The target, a pleckstrin homology (PH) domain-containing protein from Paenibacillus, had the sequence: MDHIAVLPYYRIQREVTGLAQEIEMNARTMTLYSDRIVTKYREFLITEVFDMSFRRMGDEGGFFYLHTSTGVFPYMVEIDPEPFIRIFQQVSIARLK

The starting design, a 63-residue minibinder, had the sequence: SEEERRFLREMHDAALKIASPEDAAMLRFFGPDPWQVTVGFLILAGRSDPRAAALLKKFFPGN

Predicted structure:
């Protein structure tokens, strides 16, 4: 099954080295299909996702949010996710028929 | 652990002091426990706000 859209995001990982804590940003993707949204860590059925929103911070990046039946899931993004959000909205409307 | 909870709470409190009202509302909604939210805020805000950059260096001096 071919994907409809892809959103790059970052997973922040925390590591302890000696007496200090360090952080890393690891590139990841979120992929939209006709019936689901998939990450390396989790899948959401489209019917579980009620909304998507974005809070810009700085130049282009910010926090992207999935509003789902099990809670709100935040993702750090470096690009404007609005194109991804619009495609999701179109997919969600098509499924109501 | 108790030490980790204190660390996360201190970082969250410090972030709240410098956050815009809208960013502060987001930080309060998620709380200190999902630490990725607070750290993500500091990384993103720190690109343009030296106070956030300083906090990031304070809490993660190995970076």
């Amino acid at each position: 099954m071919d994907h409809i859209a892809v959103l790059p995001y970052y997973r922040i990982q925390r590591e302890v080295t000696g007496l200090a804590q360090e952080i890393e940003m690891n590139a990841r993707t979120m992929t939209l299909y006709s019936d689901r949204i998939v990450t390396k860590y989790r899948e959401f059925l489209i019917t579980e996702v009620f909304d998507m929103s974005f809070r810009r911070m700085g130049d282009e990046g910010g926090f992207f949010y999935l509003h789902t039946s099990t809670g709100v899931f935040p993702y750090m993004v470096e690009i404007d996710p609005e194109p991804f959000i619009r495609i999701f909205q179109q997919v969600s409307i098509a499924r109501l028929k | 652990s108790e030490e980790e909870r204190r660390f996360l709470r201190e970082m969250h409190d410090a972030a709240l002091k410098i956050a815009s009202p809208e960013d502060a509302a987001m930080l309060r909604f998620f709380g200190p426990d999902p630490w990725q939210v607070t750290v993500g805020f500091l990384i993103l805000a720190g690109r343009s706000d030296p106070r956030a950059a300083a906090l990031l260096k304070k809490f993660f001096p190995g970076n």

The site lay mainly on the target's strands, where Ile12, Ile23, Met25, Phe63, Tyr65, Val72, Pro74 and Met76 offered nonpolar surface, together with Met57 from a loop. Target Arg14, Arg55 and Glu78 supplied charged partners. Each swap was made in the current lead, initially the starting design. All structures and effects on binding were computed rather than measured.

For the Ser20 to Glu variant, the predicted affinity held steady. This binder loop serine had only grazed target Arg55, and the glutamate found no lasting partner despite its complementary charge. Serine was retained.

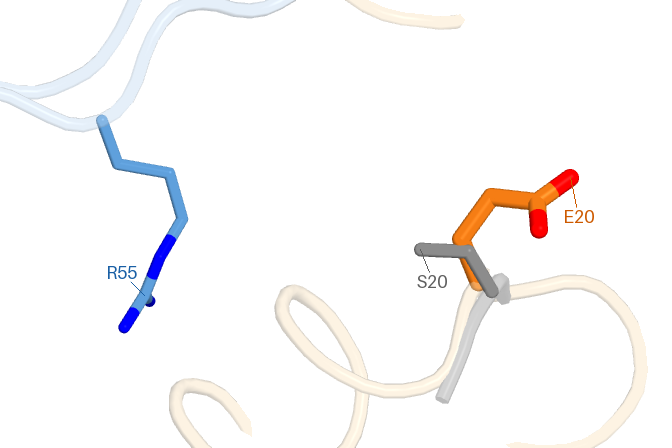
Ser20 to Glu beside target Arg55, with the old side chain in gray, the new one in orange and the target residue in blue. Here and below, any dashes link polar atoms that lie close in one sampled model; the discussion ignores those that don't recur across predictions.

The next design changed Val39 to Ala, which lowered the predicted affinity. From the binder's third helix, valine had rested against target Ile12 and Ile23, both of which alanine scarcely reached. New contacts elsewhere apparently did not compensate for the lost nonpolar packing, and valine stayed.

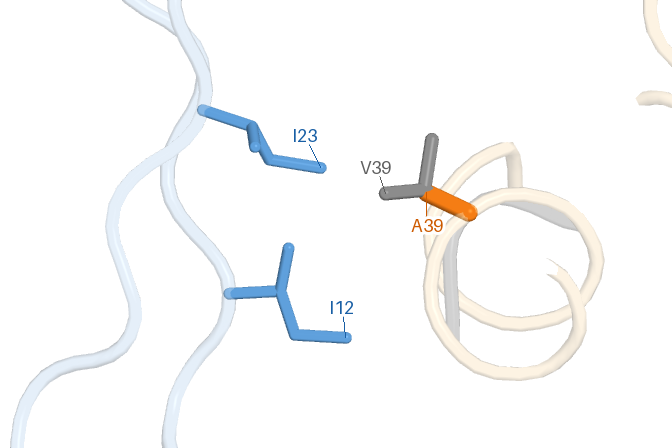
Val39 to Ala, with target Ile12 and Ile23.

As for Phe29 to Tyr, the binder was predicted to bind about as well as before. Either ring, projecting from the second helix, lay against target Val72. The added hydroxyl brought no new contact, and the swap was not adopted.

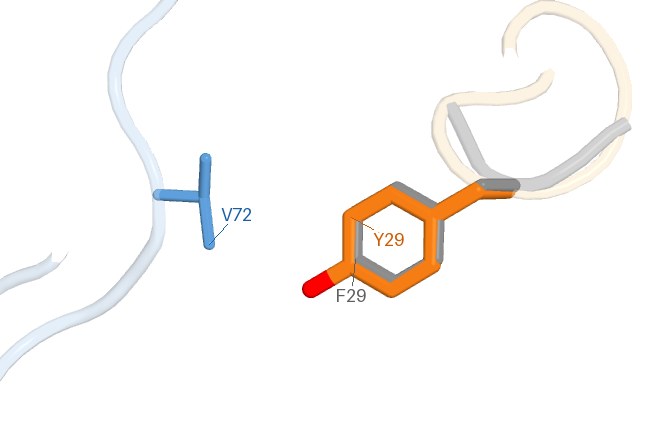
Phe29 to Tyr, with target Val72.

Versus the current lead, Asn63 to Ser bound about equally well in the predictions. At the binder's C terminus, serine preserved the hydrogen bond to the backbone of target Ile23, while both this position and binder Phe60 lost contact with target Glu22. That packing therefore seemed dispensable, and the lead was unchanged.

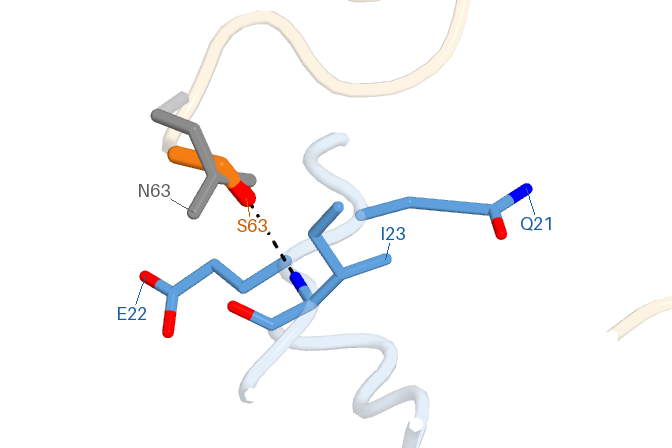
Asn63 to Ser, with target Gln21, Glu22 and Ile23.

In the following design, Trp35 to Glu made the predicted binding far stronger. The tryptophan, in the third helix, had lain across target Ile12, Gln13 and Arg14. Glutamate stayed against Arg14 and formed a salt bridge with it. Nearby, binder Gln36 gained a hydrogen bond to the backbone of target Ile12, and binder Val37 met target Phe63. A smaller, polar side chain probably suited the arginine better and let its neighbors settle. This design became the current lead.

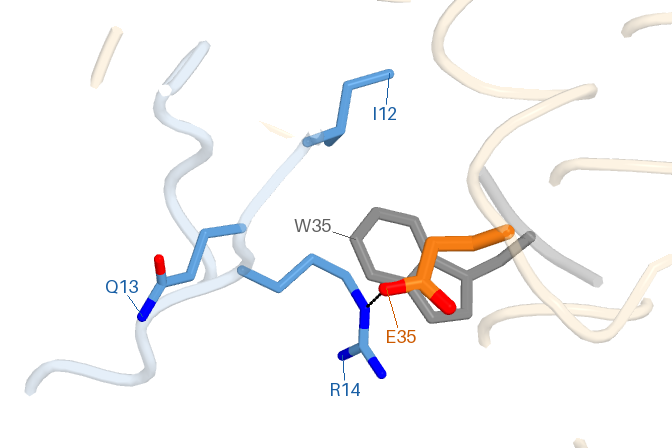
Trp35 to Glu, with target Ile12, Gln13 and Arg14.

The Gln36 to Phe variant was predicted to bind worse. This third-helix glutamine had touched target Arg11 and Ile12 and hydrogen-bonded to the Ile12 backbone. Phenylalanine lay against Ile12 and Arg14 but had no polar group to make that bond, a likely reason for the decline. Glutamine was kept.

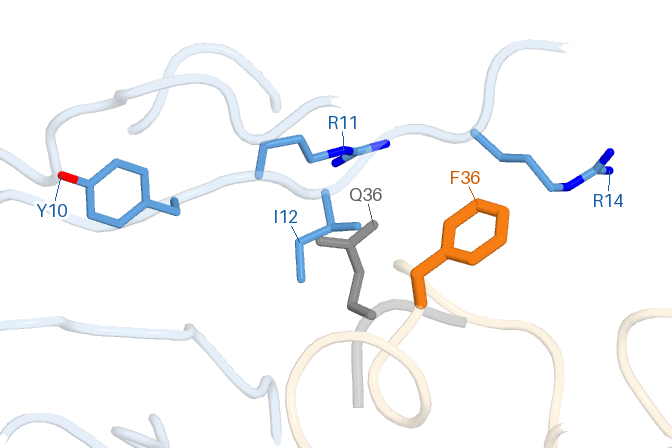
Gln36 to Phe, with target Tyr10, Arg11, Ile12 and Arg14.

For the Asn63 to Arg variant, the computed affinity declined. Arginine leaned on target Ile23 but gave up the bond to its backbone and the contact with target Glu22, while binder Ile43 parted from target Ile12. Since the tolerated serine had preserved the hydrogen bond, its loss was a plausible cause. Asparagine remained.

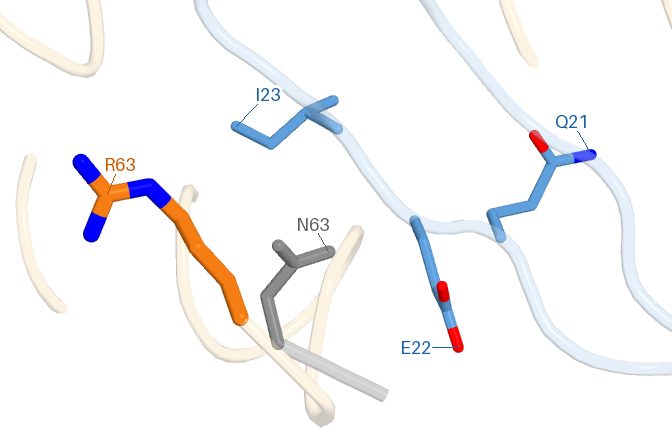
Asn63 to Arg, with target Gln21, Glu22 and Ile23.

Another design changed Phe60 to His, and the predicted affinity fell relative to the current lead. From the binder's terminal loop, phenylalanine had covered target Arg14, Gln21, Glu22 and Ile23. Histidine no longer reached Glu22, and binder Glu4 lost its packing against target Arg14. The smaller, more polar ring presumably filled this surface less well and was set aside.

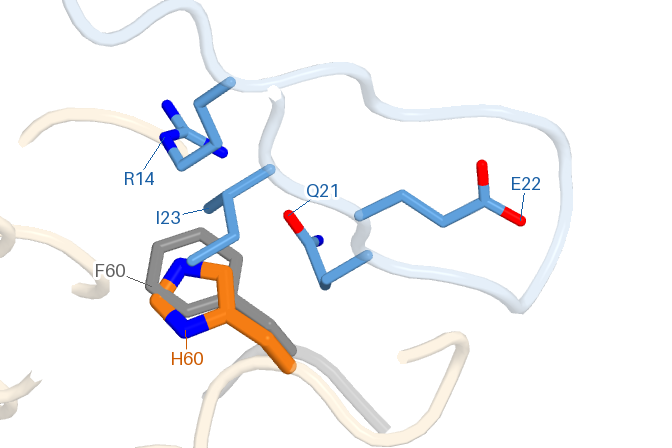
Phe60 to His, with target Arg14, Gln21, Glu22 and Ile23.

As for Phe60 to Trp, the binder ended up with weaker modelled binding. Tryptophan reached the same four target residues as phenylalanine, but binder Phe7, Glu35 and Val37 lost packing against target Gln21, Arg14 and Phe63, respectively. The larger ring may have shifted the binder on the site, and phenylalanine stayed.

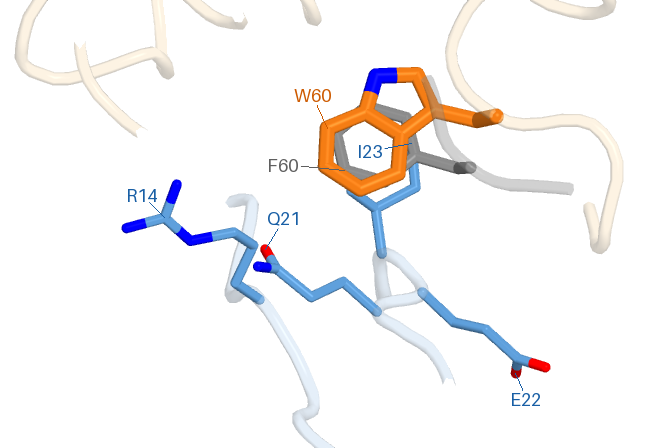
Phe60 to Trp, with target Arg14, Gln21, Glu22 and Ile23.

Versus the current lead, Phe30 to Trp was predicted to bind worse. Both rings reached from the second helix to target Tyr65, Val72 and Pro74. With tryptophan, however, binder Phe29 left target Val72, and binder Met26 met target Met57. The extra bulk may have disturbed the neighboring ring, and the swap was dropped.

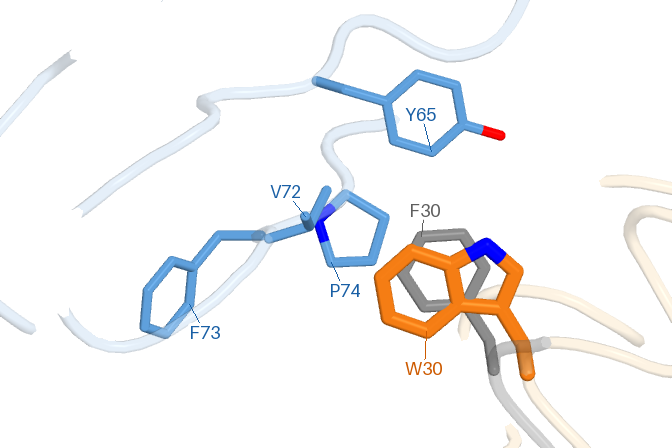
Phe30 to Trp, with target Tyr65, Val72, Phe73 and Pro74.

In the next design, Gln36 to Lys made the predicted binding far weaker. Lysine lost the contacts with target Arg11 and Ile12, including the backbone hydrogen bond, and merely brushed target Phe63. Both replacements at this position had thus removed that bond and separated binder Ile43 from target Ile12. Lysine perhaps cost more because it also brought positive charge near target Arg11 and Arg14. Glutamine was again retained.

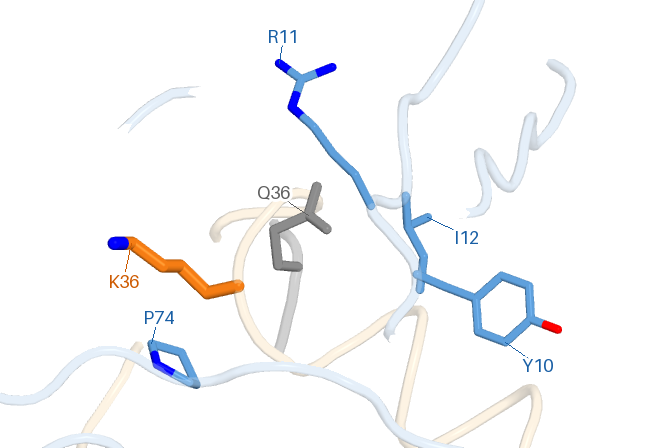
Gln36 to Lys, with target Tyr10, Arg11, Ile12 and Pro74.

The Pro34 to Asn variant was predicted to bind far better. The proline, in the loop just before the binder's third helix, had made no lasting target contact. Asparagine only skimmed target Pro74, and binder Val37 lost its contact with target Phe63. These contacts did not explain the gain, although removing proline's backbone constraint may have helped. This design, which also carried Glu35, became the current lead.

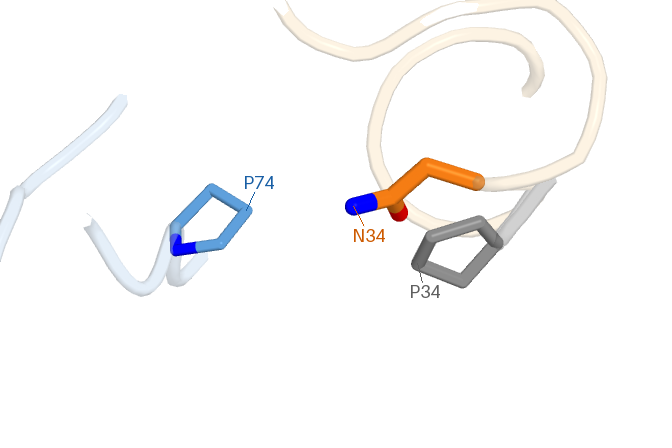
Pro34 to Asn, with target Pro74.

For the Glu35 to Gln variant, the predicted affinity was essentially unchanged. Glutamine replaced the salt bridge to target Arg14 with hydrogen bonds to that residue and to the backbone of target Ile12. This suggested that the position needed a polar partner for the arginine, though not necessarily a charged one. Glutamate was carried forward.

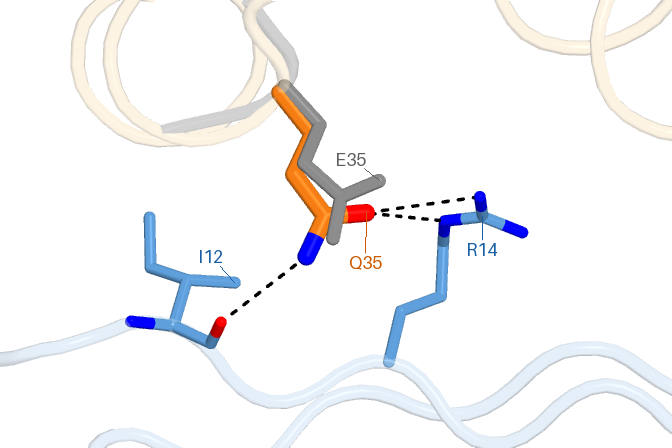
Glu35 to Gln, with target Ile12 and Arg14.

A further design changed Phe41 to Tyr, which neither raised nor lowered the computed affinity appreciably. Both rings sat against target Met57 from the third helix, so the hydroxyl appeared to be tolerated without benefit. The lead kept phenylalanine.

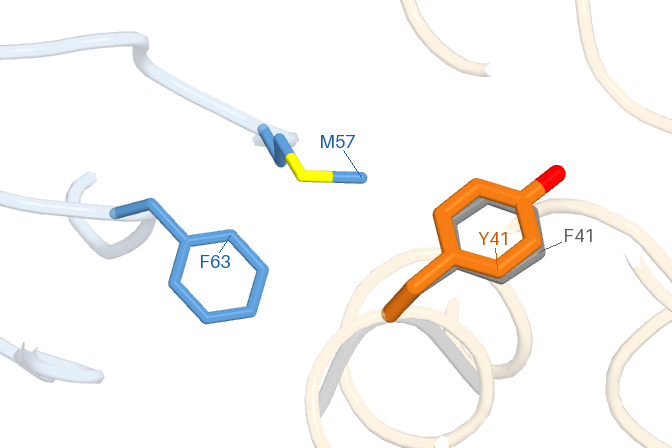
Phe41 to Tyr, with target Met57 and Phe63.

As for Asp23 to His, the binder was predicted to bind worse. The second-helix aspartate had formed a salt bridge with target Arg55, whereas histidine rested on target Met57. That contact was probably a poor exchange for the charge pair, and aspartate stayed.

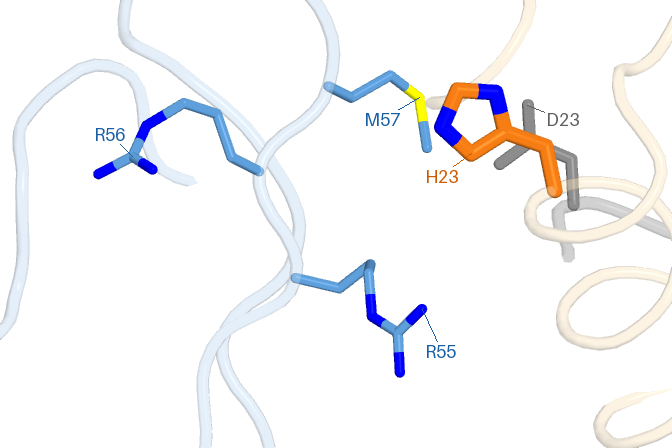
Asp23 to His, with target Arg55, Arg56 and Met57.

Versus the current lead, Leu44 to His bound worse in the predictions. This third-helix leucine had nestled among target Met57, Gly62, Phe63 and Met76. Histidine kept three of these contacts but traded Phe63 for target Gly61. A flat, polar ring likely fitted this hydrophobic patch less well, and leucine was retained.

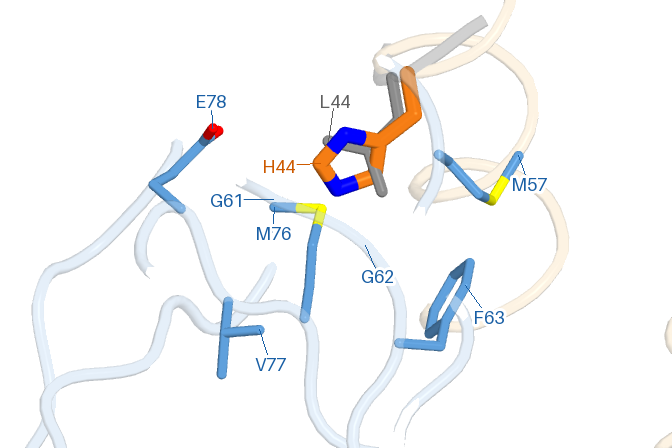
Leu44 to His, with target residues including Met57, Gly61, Gly62, Phe63 and Met76.

In another design, Phe7 to Ala left the predicted binding about the same. The first-helix phenylalanine had lain against target Gln21, while alanine made only glancing contact with Gln21 and Arg14. Binder Glu4 exchanged its salt bridge to target Arg14 for a hydrogen bond from its own backbone and reached target Val16, and binder Met11 met target Arg14. These adjustments may have offset the missing ring. The swap was not carried forward.

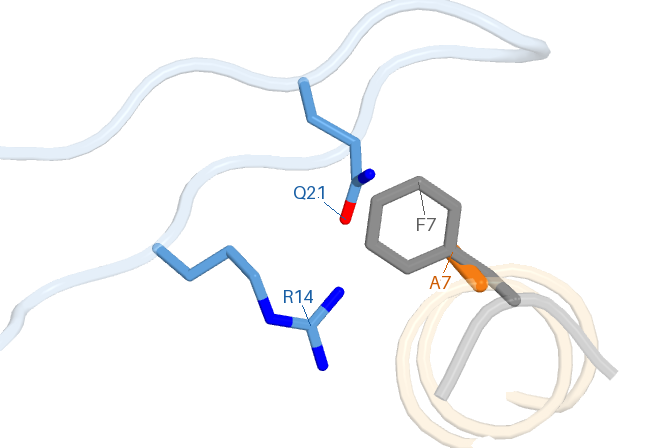
Phe7 to Ala, with target Arg14 and Gln21.

The Glu4 to Gln variant was predicted to bind about as well as the current lead. In the first helix, glutamine gave up the salt bridge to target Arg14 and only lightly touched that residue and target Val16. The bridge seemed to contribute little, perhaps because binder Glu35 already paired with the same arginine. The lead was unchanged.

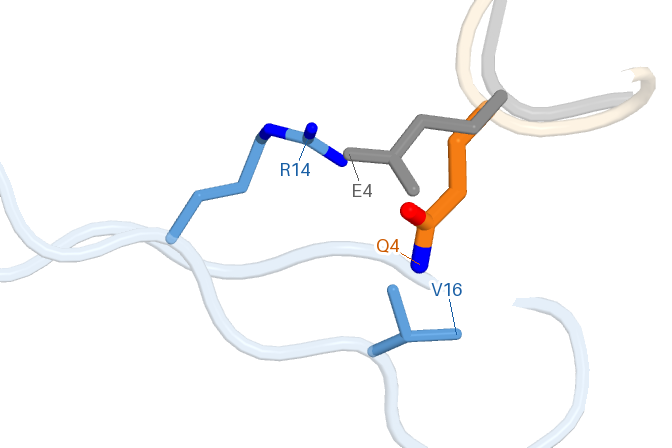
Glu4 to Gln, with target Arg14 and Val16.

The best design combined Pro34 to Asn with Trp35 to Glu. It had a confidently modelled interface and was predicted to bind far better than the starting design.

Its sequence was: SEEERRFLREMHDAALKIASPEDAAMLRFFGPDNEQVTVGFLILAGRSDPRAAALLKKFFPGN

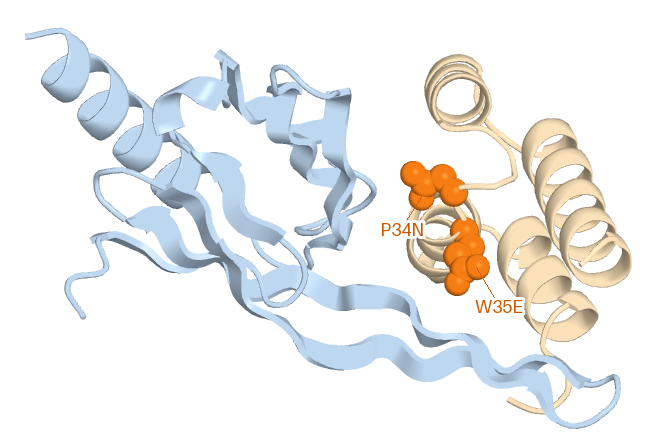
The final complex, with the target in pale blue, the binder in pale orange and the changed side chains, Asn34 and Glu35, as orange spheres.

Taken together, the predictions favored a closely fitted nonpolar interface. Binder Val39 covered target Ile12 and Ile23, and binder Leu44 filled the patch around target Met57, Phe63 and Met76. Phenylalanine suited binder position 30, against target Tyr65, Val72 and Pro74, and position 60, against target Arg14 and Gln21 through Ile23. Alanine at 39, histidine at 44 or 60, and tryptophan at 30 or 60 were disfavored, whereas tyrosine was tolerated at 29 and 41.

Around this surface, the predictions favored specific polar partners: glutamate or glutamine at binder position 35 for target Arg14, aspartate at 23 for target Arg55, glutamine at 36 for the backbone of target Ile12, and asparagine or serine at 63 for the backbone of target Ile23. They strongly preferred asparagine to proline at binder position 34 and were indifferent to the swaps tried at 4, 7 and 20. They argued against tryptophan at 35, against giving up the charge pair at 23, and against side chains that lost either bond to the target's backbone, above all lysine at 36.